# Residue replacements in a nanobody against a Methylobacterium YcfA family protein

Target, a YcfA family protein from Methylobacterium: MAPKQRSRKTRDVLSMLAKDGWFVARKGPGDHVQYKHPTKPGKVTVDGGASEIPTGTLHNIYRQAGWEW

Starting nanobody, numbered sequentially along its chain: QVQLQESGGGLVQPGGSLRLSCAASGSIFIILASGWYRQTPGNQRELVATIAGNGTAKYADSLKGRFTISRENAENTVYLQMNSLKPEDTAIYYCKYEFLDDGYRAELYWGQGTQVTVSS

In silico complex, binder last:
């Protein structure tokens, strides 16, 4: 059985945000896009210009989105 | 670029049904939300129904139970099934898409509008 791993691919993270109901709130500097959720507090920012997300940044996205790490 | 193609409007008798569709084509990575709005002369566009990327549908209160929004992911098409139509449903219906393109840029597009007329 393969160990459980979180995808670091930007497209997968964006797909997860869409599936959880996050929507675009504003565009930030460069390719950064800020997302909000209708019932969750806070904001999630993703760099759309990178094909992969560093693990530390991914951990912060999970925390901001309220997902289990 | 993205193009929207609306269809399904027209003239129908009271109590009748229509199914509107709006197909999006072009550089679309993921649809964040899509939906339908309507407008009568002299008034603002009003929400009819939306469907979010997670499949959650939202309806204007007065239309609940008569209209159903759905989406087909394989064709990037949103549908509005309108049943038990009344003369007050007469309006121009606009589809709207919010999506990320293949470069992950946020985009918002409105359709051209399609006339729905409910009359004897």
């Amino acid at each position: 059985m393969a160990p459980k791993q979180r995808s670091r691919k930007t497209r997968d993270v964006l797909s997860m945000l869409a599936k959880d109901g996050w929507f675009v709130a504003r565009k930030g500097p460069g390719d950064h896009v800020q997302y909000k959720h209708p019932t969750k507090p806070g904001k999630v920012t993703v760099d759309g210009g990178a094909s992969e997300i560093p693990t530390g940044t991914l951990h912060n996205i999970y925390r901001q989105a309220g997902w289990e790490w | 670029q993205v193009q929207l193609q609306e269809s399904g409007g027209g003239l129908v008798q009271p109590g009748g049904s229509l199914r509107l569709s709006c197909a999006a084509s072009g550089s679309i990575f993921i649809i964040l939300a899509s939906g339908w709005y309507r407008q009568t002369p002299g008034n603002q566009r009003e929400l009819v129904a939306t469907i979010a990327g997670n499949g959650t549908a939202k309806y204007a209160d007065s239309l609940k139970g008569r209209f159903t929004i759905s989406r087909e992911n394989a064709e990037n098409t949103v549908y509005l099934q309108m049943n038990s139509l009344k003369p007050e449903d007469t309006a121009i219906y606009y589809c709207k898409y919010e999506f990320l393109d293949d470069g992950y840029r946020a985009e918002l597009y409105w359709g051209q509008g399609t006339q729905v007329t409910v009359s004897s």

All structures and binding effects described here were computed, and none were measured.

## Step 1: L32→V and Y104→F

In the binder's CDR1 loop, L32 rested on target A18, while Y104 in CDR3 lay against target T10, R11, L14 and G48. In the double variant, predicted binding was weaker than in the current lead, the starting nanobody. No reliable complex emerged. Both replacements trimmed a contacting side chain, so either could have been responsible.

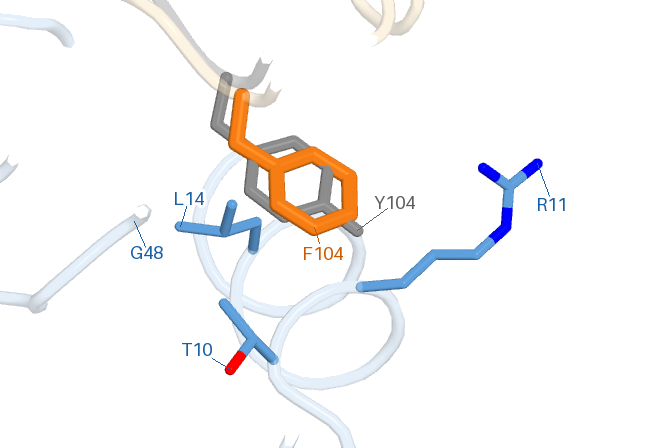
Y104→F near target T10, R11, L14 and G48, with the old side chain gray, the new one orange and target residues blue. The close-ups each come from a single predicted structure, whose polar contacts are dashed; the description keeps to bonds found in a majority of the models.

## Step 2: F29→Y and A33→N

F29 in CDR1 packed against R11 and L14 of the target's helix, whereas binder A33 had no consistent contact. Adding this pair weakened modelled binding. The variant's placement was uncertain, and the cost of making one position more polar could not be separated from the other.

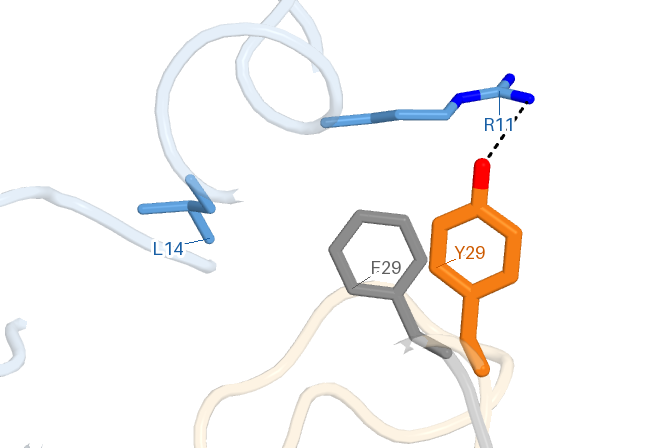
F29→Y beside target R11 and L14.

## Step 3: L100→I

L100 in CDR3 touched target L14. Its replacement impaired predicted binding and left no dependable pose. Isoleucine is as large as leucine but branches nearer the backbone, so this hydrophobic contact may have depended on shape.

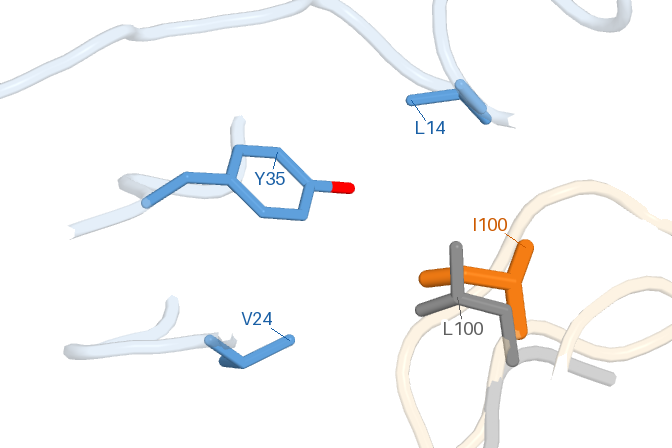
L100→I with target L14, V24 and Y35.

## Step 4: G53→M

G53 in CDR2 only grazed target A18 and K19. Methionine here was expected to lower affinity, and the model did not settle on a complex. A long side chain may have crowded the helix or disturbed a turn that relied on glycine's flexibility.

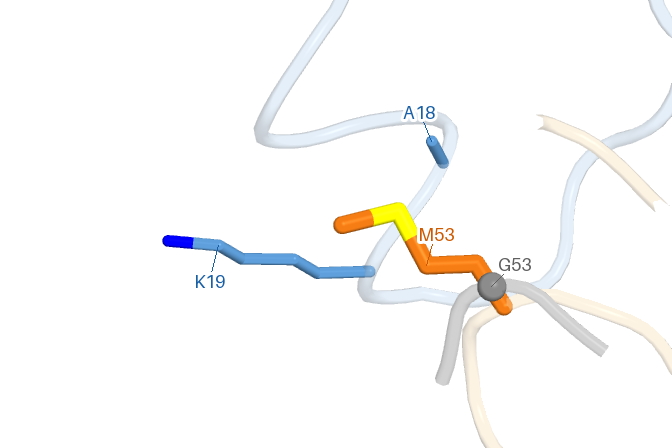
G53→M next to target A18 and K19.

## Step 5: F29→W and N54→T

Binder F29 sat on target R11 and L14. N54 in CDR2 made a backbone-to-backbone hydrogen bond with target A18 and touched K19, D20 and G21. Relative to the current lead, the pair was likely detrimental to binding. Without a trustworthy pose, neither the larger ring nor the branched threonine could be singled out.

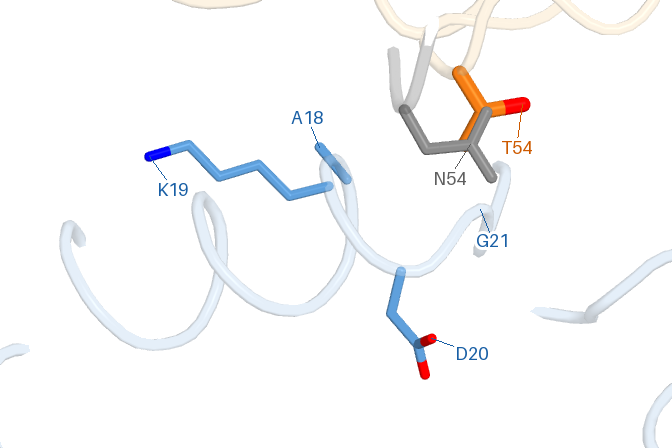
N54→T by target A18, K19, D20 and G21.

## Step 6: I31→F

I31 in CDR1 had no lasting contact with the target. With phenylalanine there, the computed interaction was weaker than in the current lead and its geometry unresolved. The contacts offered no explanation.

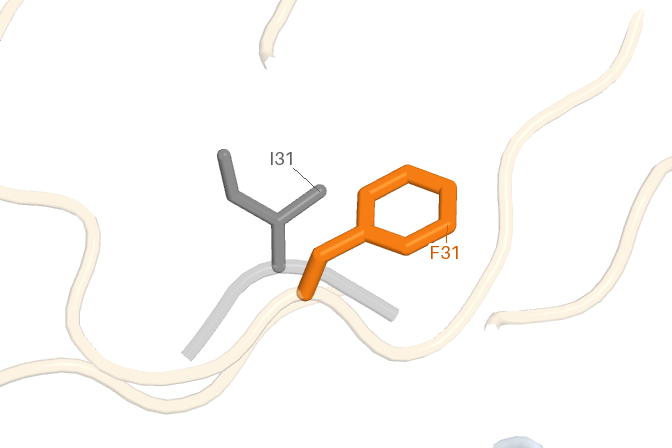
I31→F, with no target residue near enough to be drawn.

## Step 7: Y104→R

The binder's Y104 spanned target T10, R11, L14 and G48. Introducing arginine was predicted to loosen binding, and no clear arrangement was found. The site may have needed something particular to tyrosine, and a positive charge near target R11 could have added a penalty.

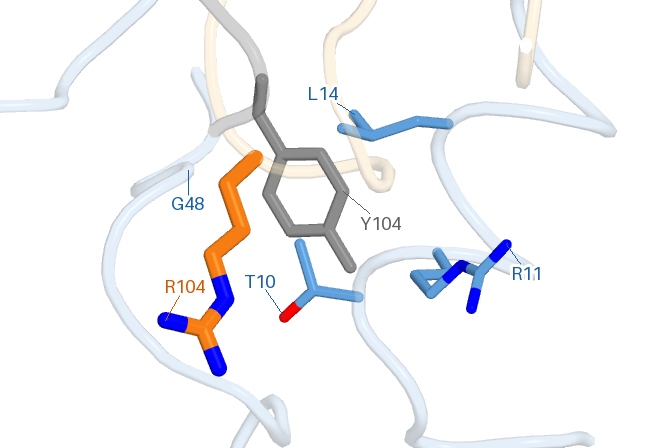
Y104→R among target T10, R11, L14 and G48.

## Step 8: Y104→K

Lysine took the place of the same tyrosine, which bridged the target's helix and loop residue G48. It impaired modelled binding, leaving the pose in doubt. Like arginine, it traded a flat ring for a flexible, positive chain, probably a poor match for this patch.

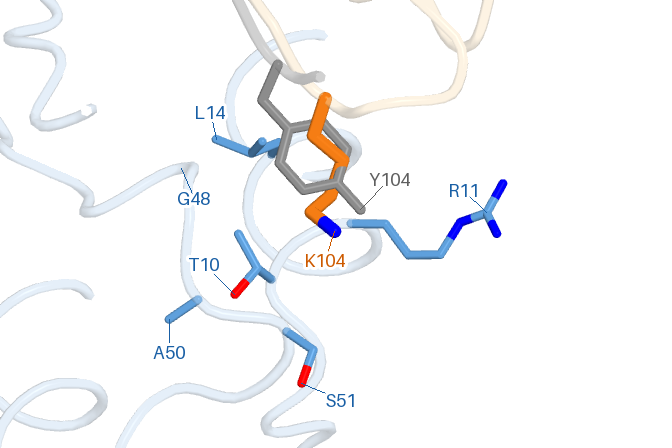
Y104→K with target T10, R11, L14, G48, A50 and S51.

## Step 9: N54→F

Binder N54 met target A18 through its backbone and lay along K19, D20 and G21. The replacement was expected to reduce affinity, and it gave no credible complex. Asparagine tolerates unusual backbone angles, so it may have held the loop in a shape that other residues supported less well.

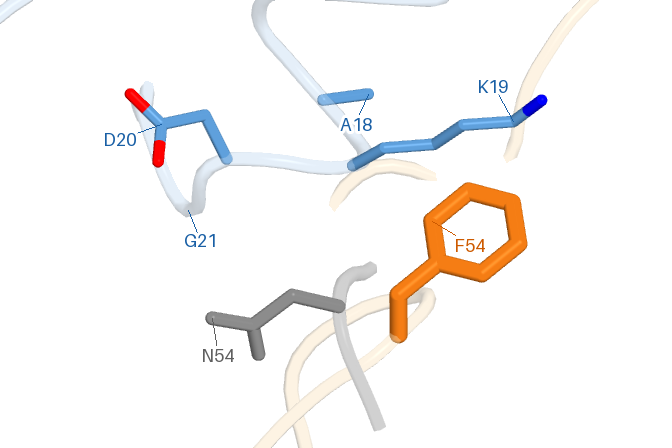
N54→F alongside target A18, K19, D20 and G21.

## Step 10: Y104→F

Here the binder tyrosine covering target T10, R11, L14 and G48 lost only its hydroxyl. This was likely harmful to binding, with no secure pose resulting. An aromatic ring alone thus seemed insufficient, although no hydrogen bond from the hydroxyl had been seen to explain why.

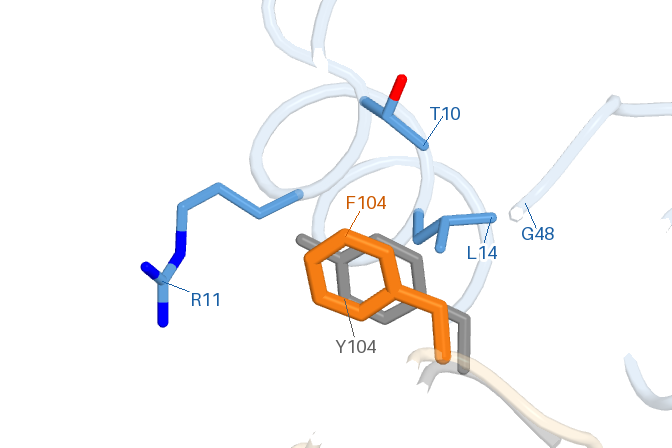
Y104→F facing target T10, R11, L14 and G48.

## Step 11: F29→Q

The ring of binder F29 leaned on target R11 and L14. In the glutamine variant, predicted binding fell below that of the current lead. Its position on the target was unclear, perhaps because a flexible amide could not reproduce the ring's nonpolar packing.

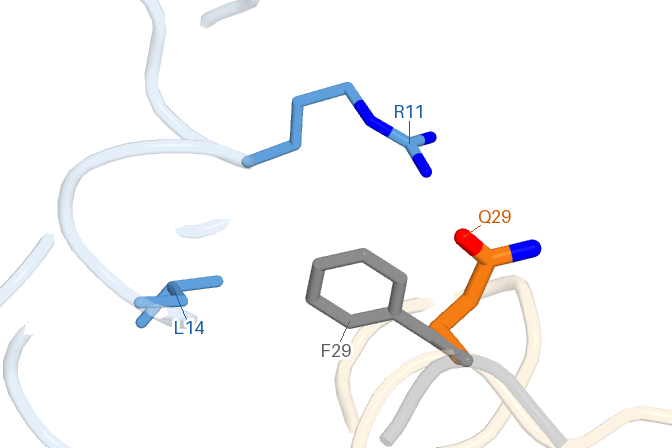
F29→Q near target R11 and L14, with the variant laid onto the earlier design's pose.

## Step 12: F29→Y

This replacement, now made alone, added a hydroxyl to the binder ring touching target R11 and L14. The addition weakened computed binding and yielded no convincing pose. Together with the glutamine result, this suggested a preference for a wholly nonpolar ring.

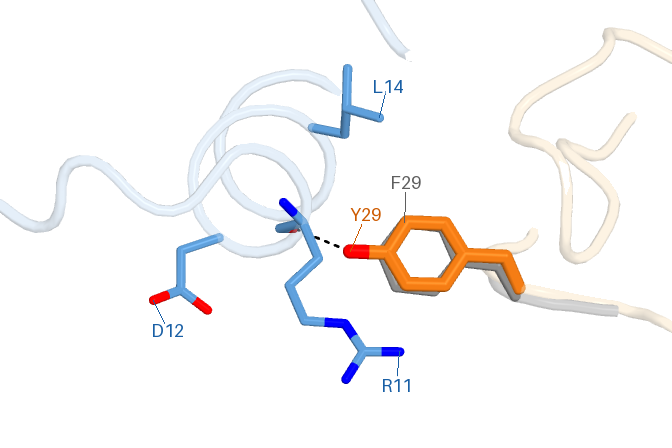
F29→Y with target R11, D12 and L14.

## Step 13: L32→W and G103→D

Binder L32 contacted target A18, and G103 in CDR3 just brushed target G48. The pair impaired predicted binding, and the nanobody could not be placed reliably. Tryptophan's bulk, aspartate's charge or the loss of a flexible glycine might each have contributed.

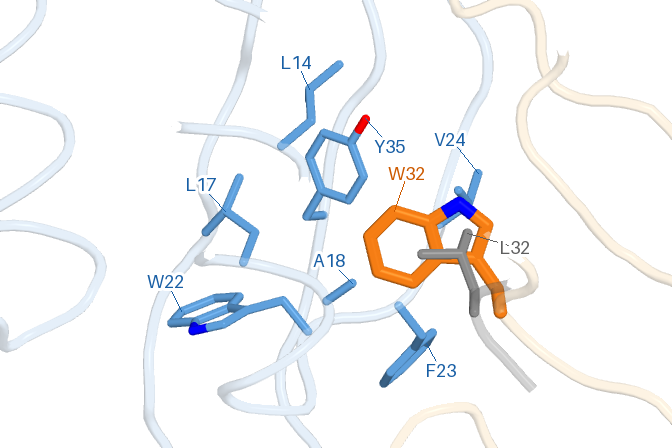
L32→W amid target L14, L17, A18, W22, F23, V24 and Y35.

## Step 14: I30→T and N54→R

I30 in CDR1 packed on target S15 and A18, and binder N54 adjoined the stretch from A18 to G21. These replacements were expected to lower affinity, and the complex remained ill defined. Threonine offered less nonpolar surface and arginine brought a positive charge near target K19, but neither was tested alone.

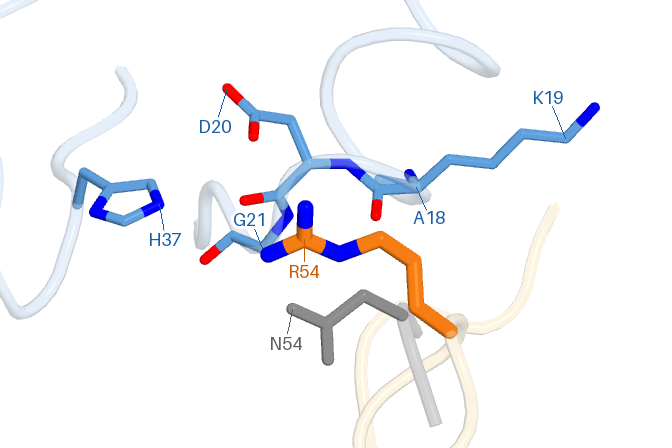
N54→R near target A18, K19, D20, G21 and H37, with the variant laid onto the earlier design's pose.

## Step 15: E98→Q

E98, at the base of CDR3, made no steady contact with the target. Its replacement was predicted to be highly beneficial for binding, and the variant became the current lead.

Q98 packed against target F23 and V24 and hydrogen-bonded to the backbone of V24. Glutamine is nearly the same shape as glutamate, but it is uncharged and can donate hydrogen bonds as well as accept them. That probably let it settle against a nonpolar strand where burying a charge would have been costly.

Contacts shifted elsewhere too. Binder A52 gained target G21 and P38, and binder T56 reached P38, while F29 lost target L14 and Y104 lost T10 and G48.

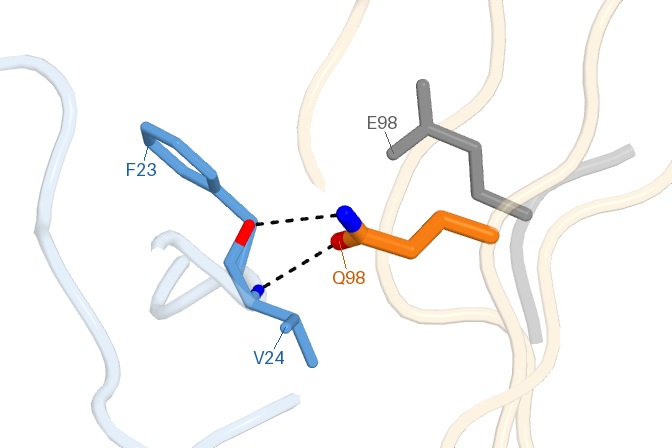
E98→Q beside target F23 and V24.

## Step 16: F29→T and A52→R

In the current lead, binder F29 touched target R11, and A52 in CDR2 nestled against target G21 and P38. In the double variant, modelled binding was far weaker, and no dependable pose survived. Arginine may have been too large for alanine's space, while threonine removed the ring at position 29. Their shares of the loss were unknown.

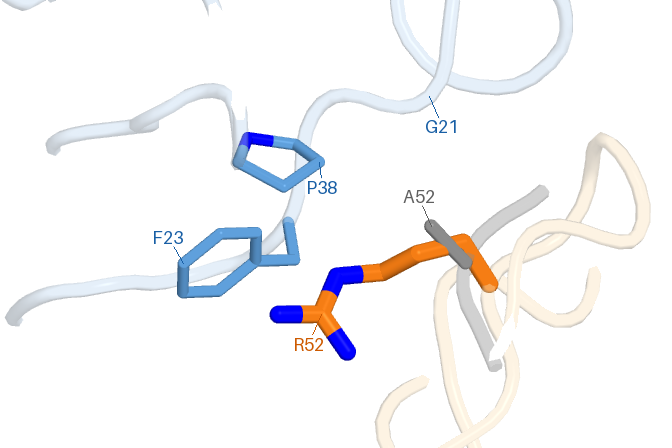
A52→R with target G21, F23 and P38.

## Step 17: A33→L and A106→V

Binder A33 scarcely reached target F23. A106 in CDR3 packed on target V24 and V33, and its backbone hydrogen-bonded to target K27. Adding both replacements tightened predicted binding, so this variant became the current lead.

L33 now packed against F23. V106 kept both valine contacts but not the hydrogen bond, and binder Y104 regained target T10. Larger aliphatic side chains plausibly covered the nonpolar strand surface better, though the gain belonged to the pair.

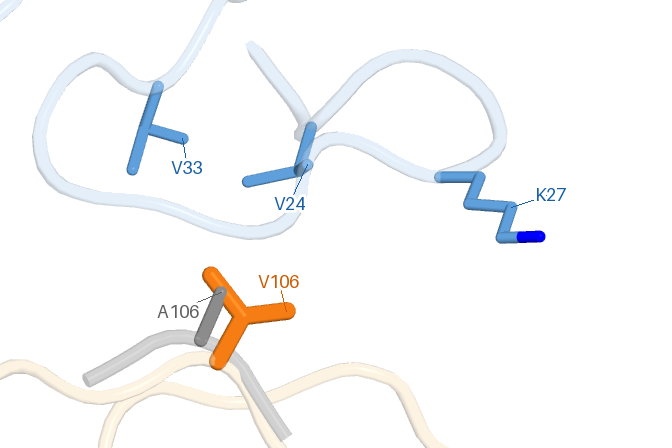
A106→V by target V24, K27 and V33.

## Step 18: V106→P

Binder V106 lay on target V24 and V33. Proline there improved computed binding and was carried forward into the current lead.

P106 retained both contacts and added packing against target K27, although binder L32 lost a contact with target Y35. The proline ring probably fitted the strand surface well, and it may also have stiffened CDR3 in its bound shape.

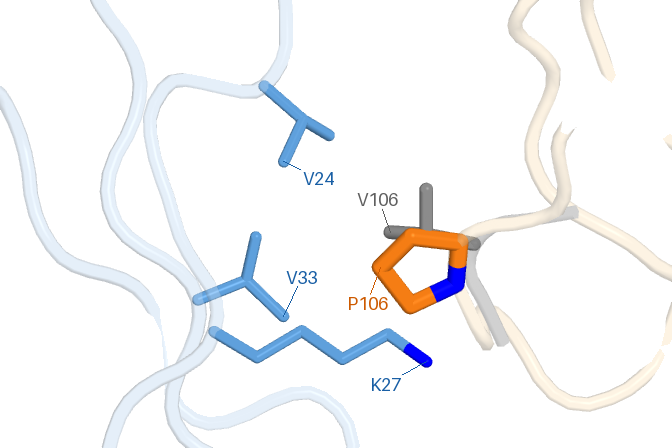
V106→P against target V24, K27 and V33.

## Step 19: F29→R and L33→V

Binder F29 rested on target R11, and binder L33 on target F23. The two replacements were expected to lower affinity, so the current lead was kept.

R29 found no stable partner, and binder Y104 lost target T10, while the valine at binder position 33 still touched F23. Repulsion between R29 and target R11 was a plausible cause, but the shorter valine could also have packed less well.

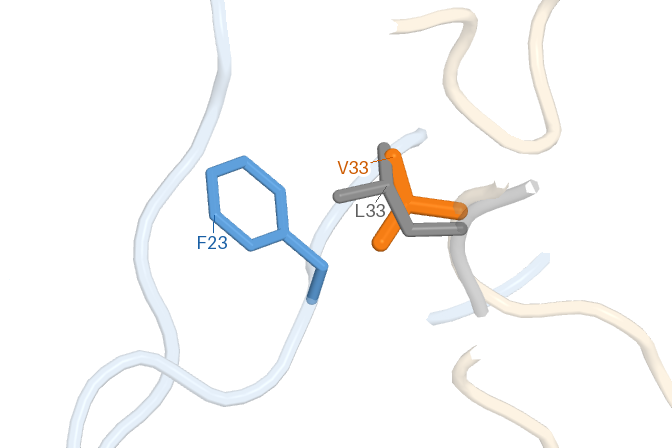
L33→V next to target F23.

## The resulting design

The best design came from step 18 and differed from the start by A33→L, E98→Q and A106→P. It was predicted to bind far better than the starting nanobody, with a confidently modelled interface.

Final sequence: QVQLQESGGGLVQPGGSLRLSCAASGSIFIILLSGWYRQTPGNQRELVATIAGNGTAKYADSLKGRFTISRENAENTVYLQMNSLKPEDTAIYYCKYQFLDDGYRPELYWGQGTQVTVSS

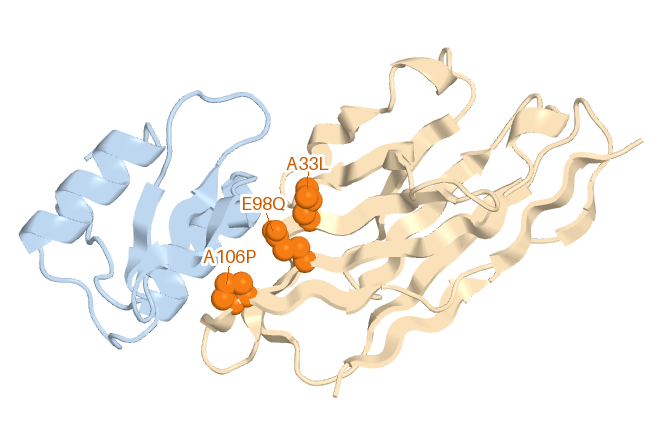
The whole final complex, with the target pale blue, the binder pale orange and side chains that differ from the start as orange spheres.

## What this target wants from a binder

Along the target's strands, the predictions favored uncharged, close-fitting side chains. The largest gain came from glutamine at binder position 98, which bonded to the backbone of target V24. Proline at 106 covered target V24, K27 and V33, and leucine at 33, introduced as part of a pair, packed on target F23.

On the helix, they favored keeping the original nonpolar and aromatic residues: binder F29 on target R11, I30 on S15 and A18, L32 on A18 and neighboring F23, L100 on L14, and Y104 across T10, R11, L14 and G48. In CDR2, the modelled interface used a small A52 against target G21 and P38, and N54 bonded to the backbone of D20. Binder T56 and K58 both met target P38, with K58 bonding to its backbone.

The predictions argued against restoring glutamate at binder position 98, placing positive charge near target R11, or adding bulk at positions 31 and 52 to 54. Even conservative replacements at 29, 100 and 104 fared worse. Most of these cautions came from variants without a reliable pose, and some only from paired replacements, so they were better evidence of what to keep than of why.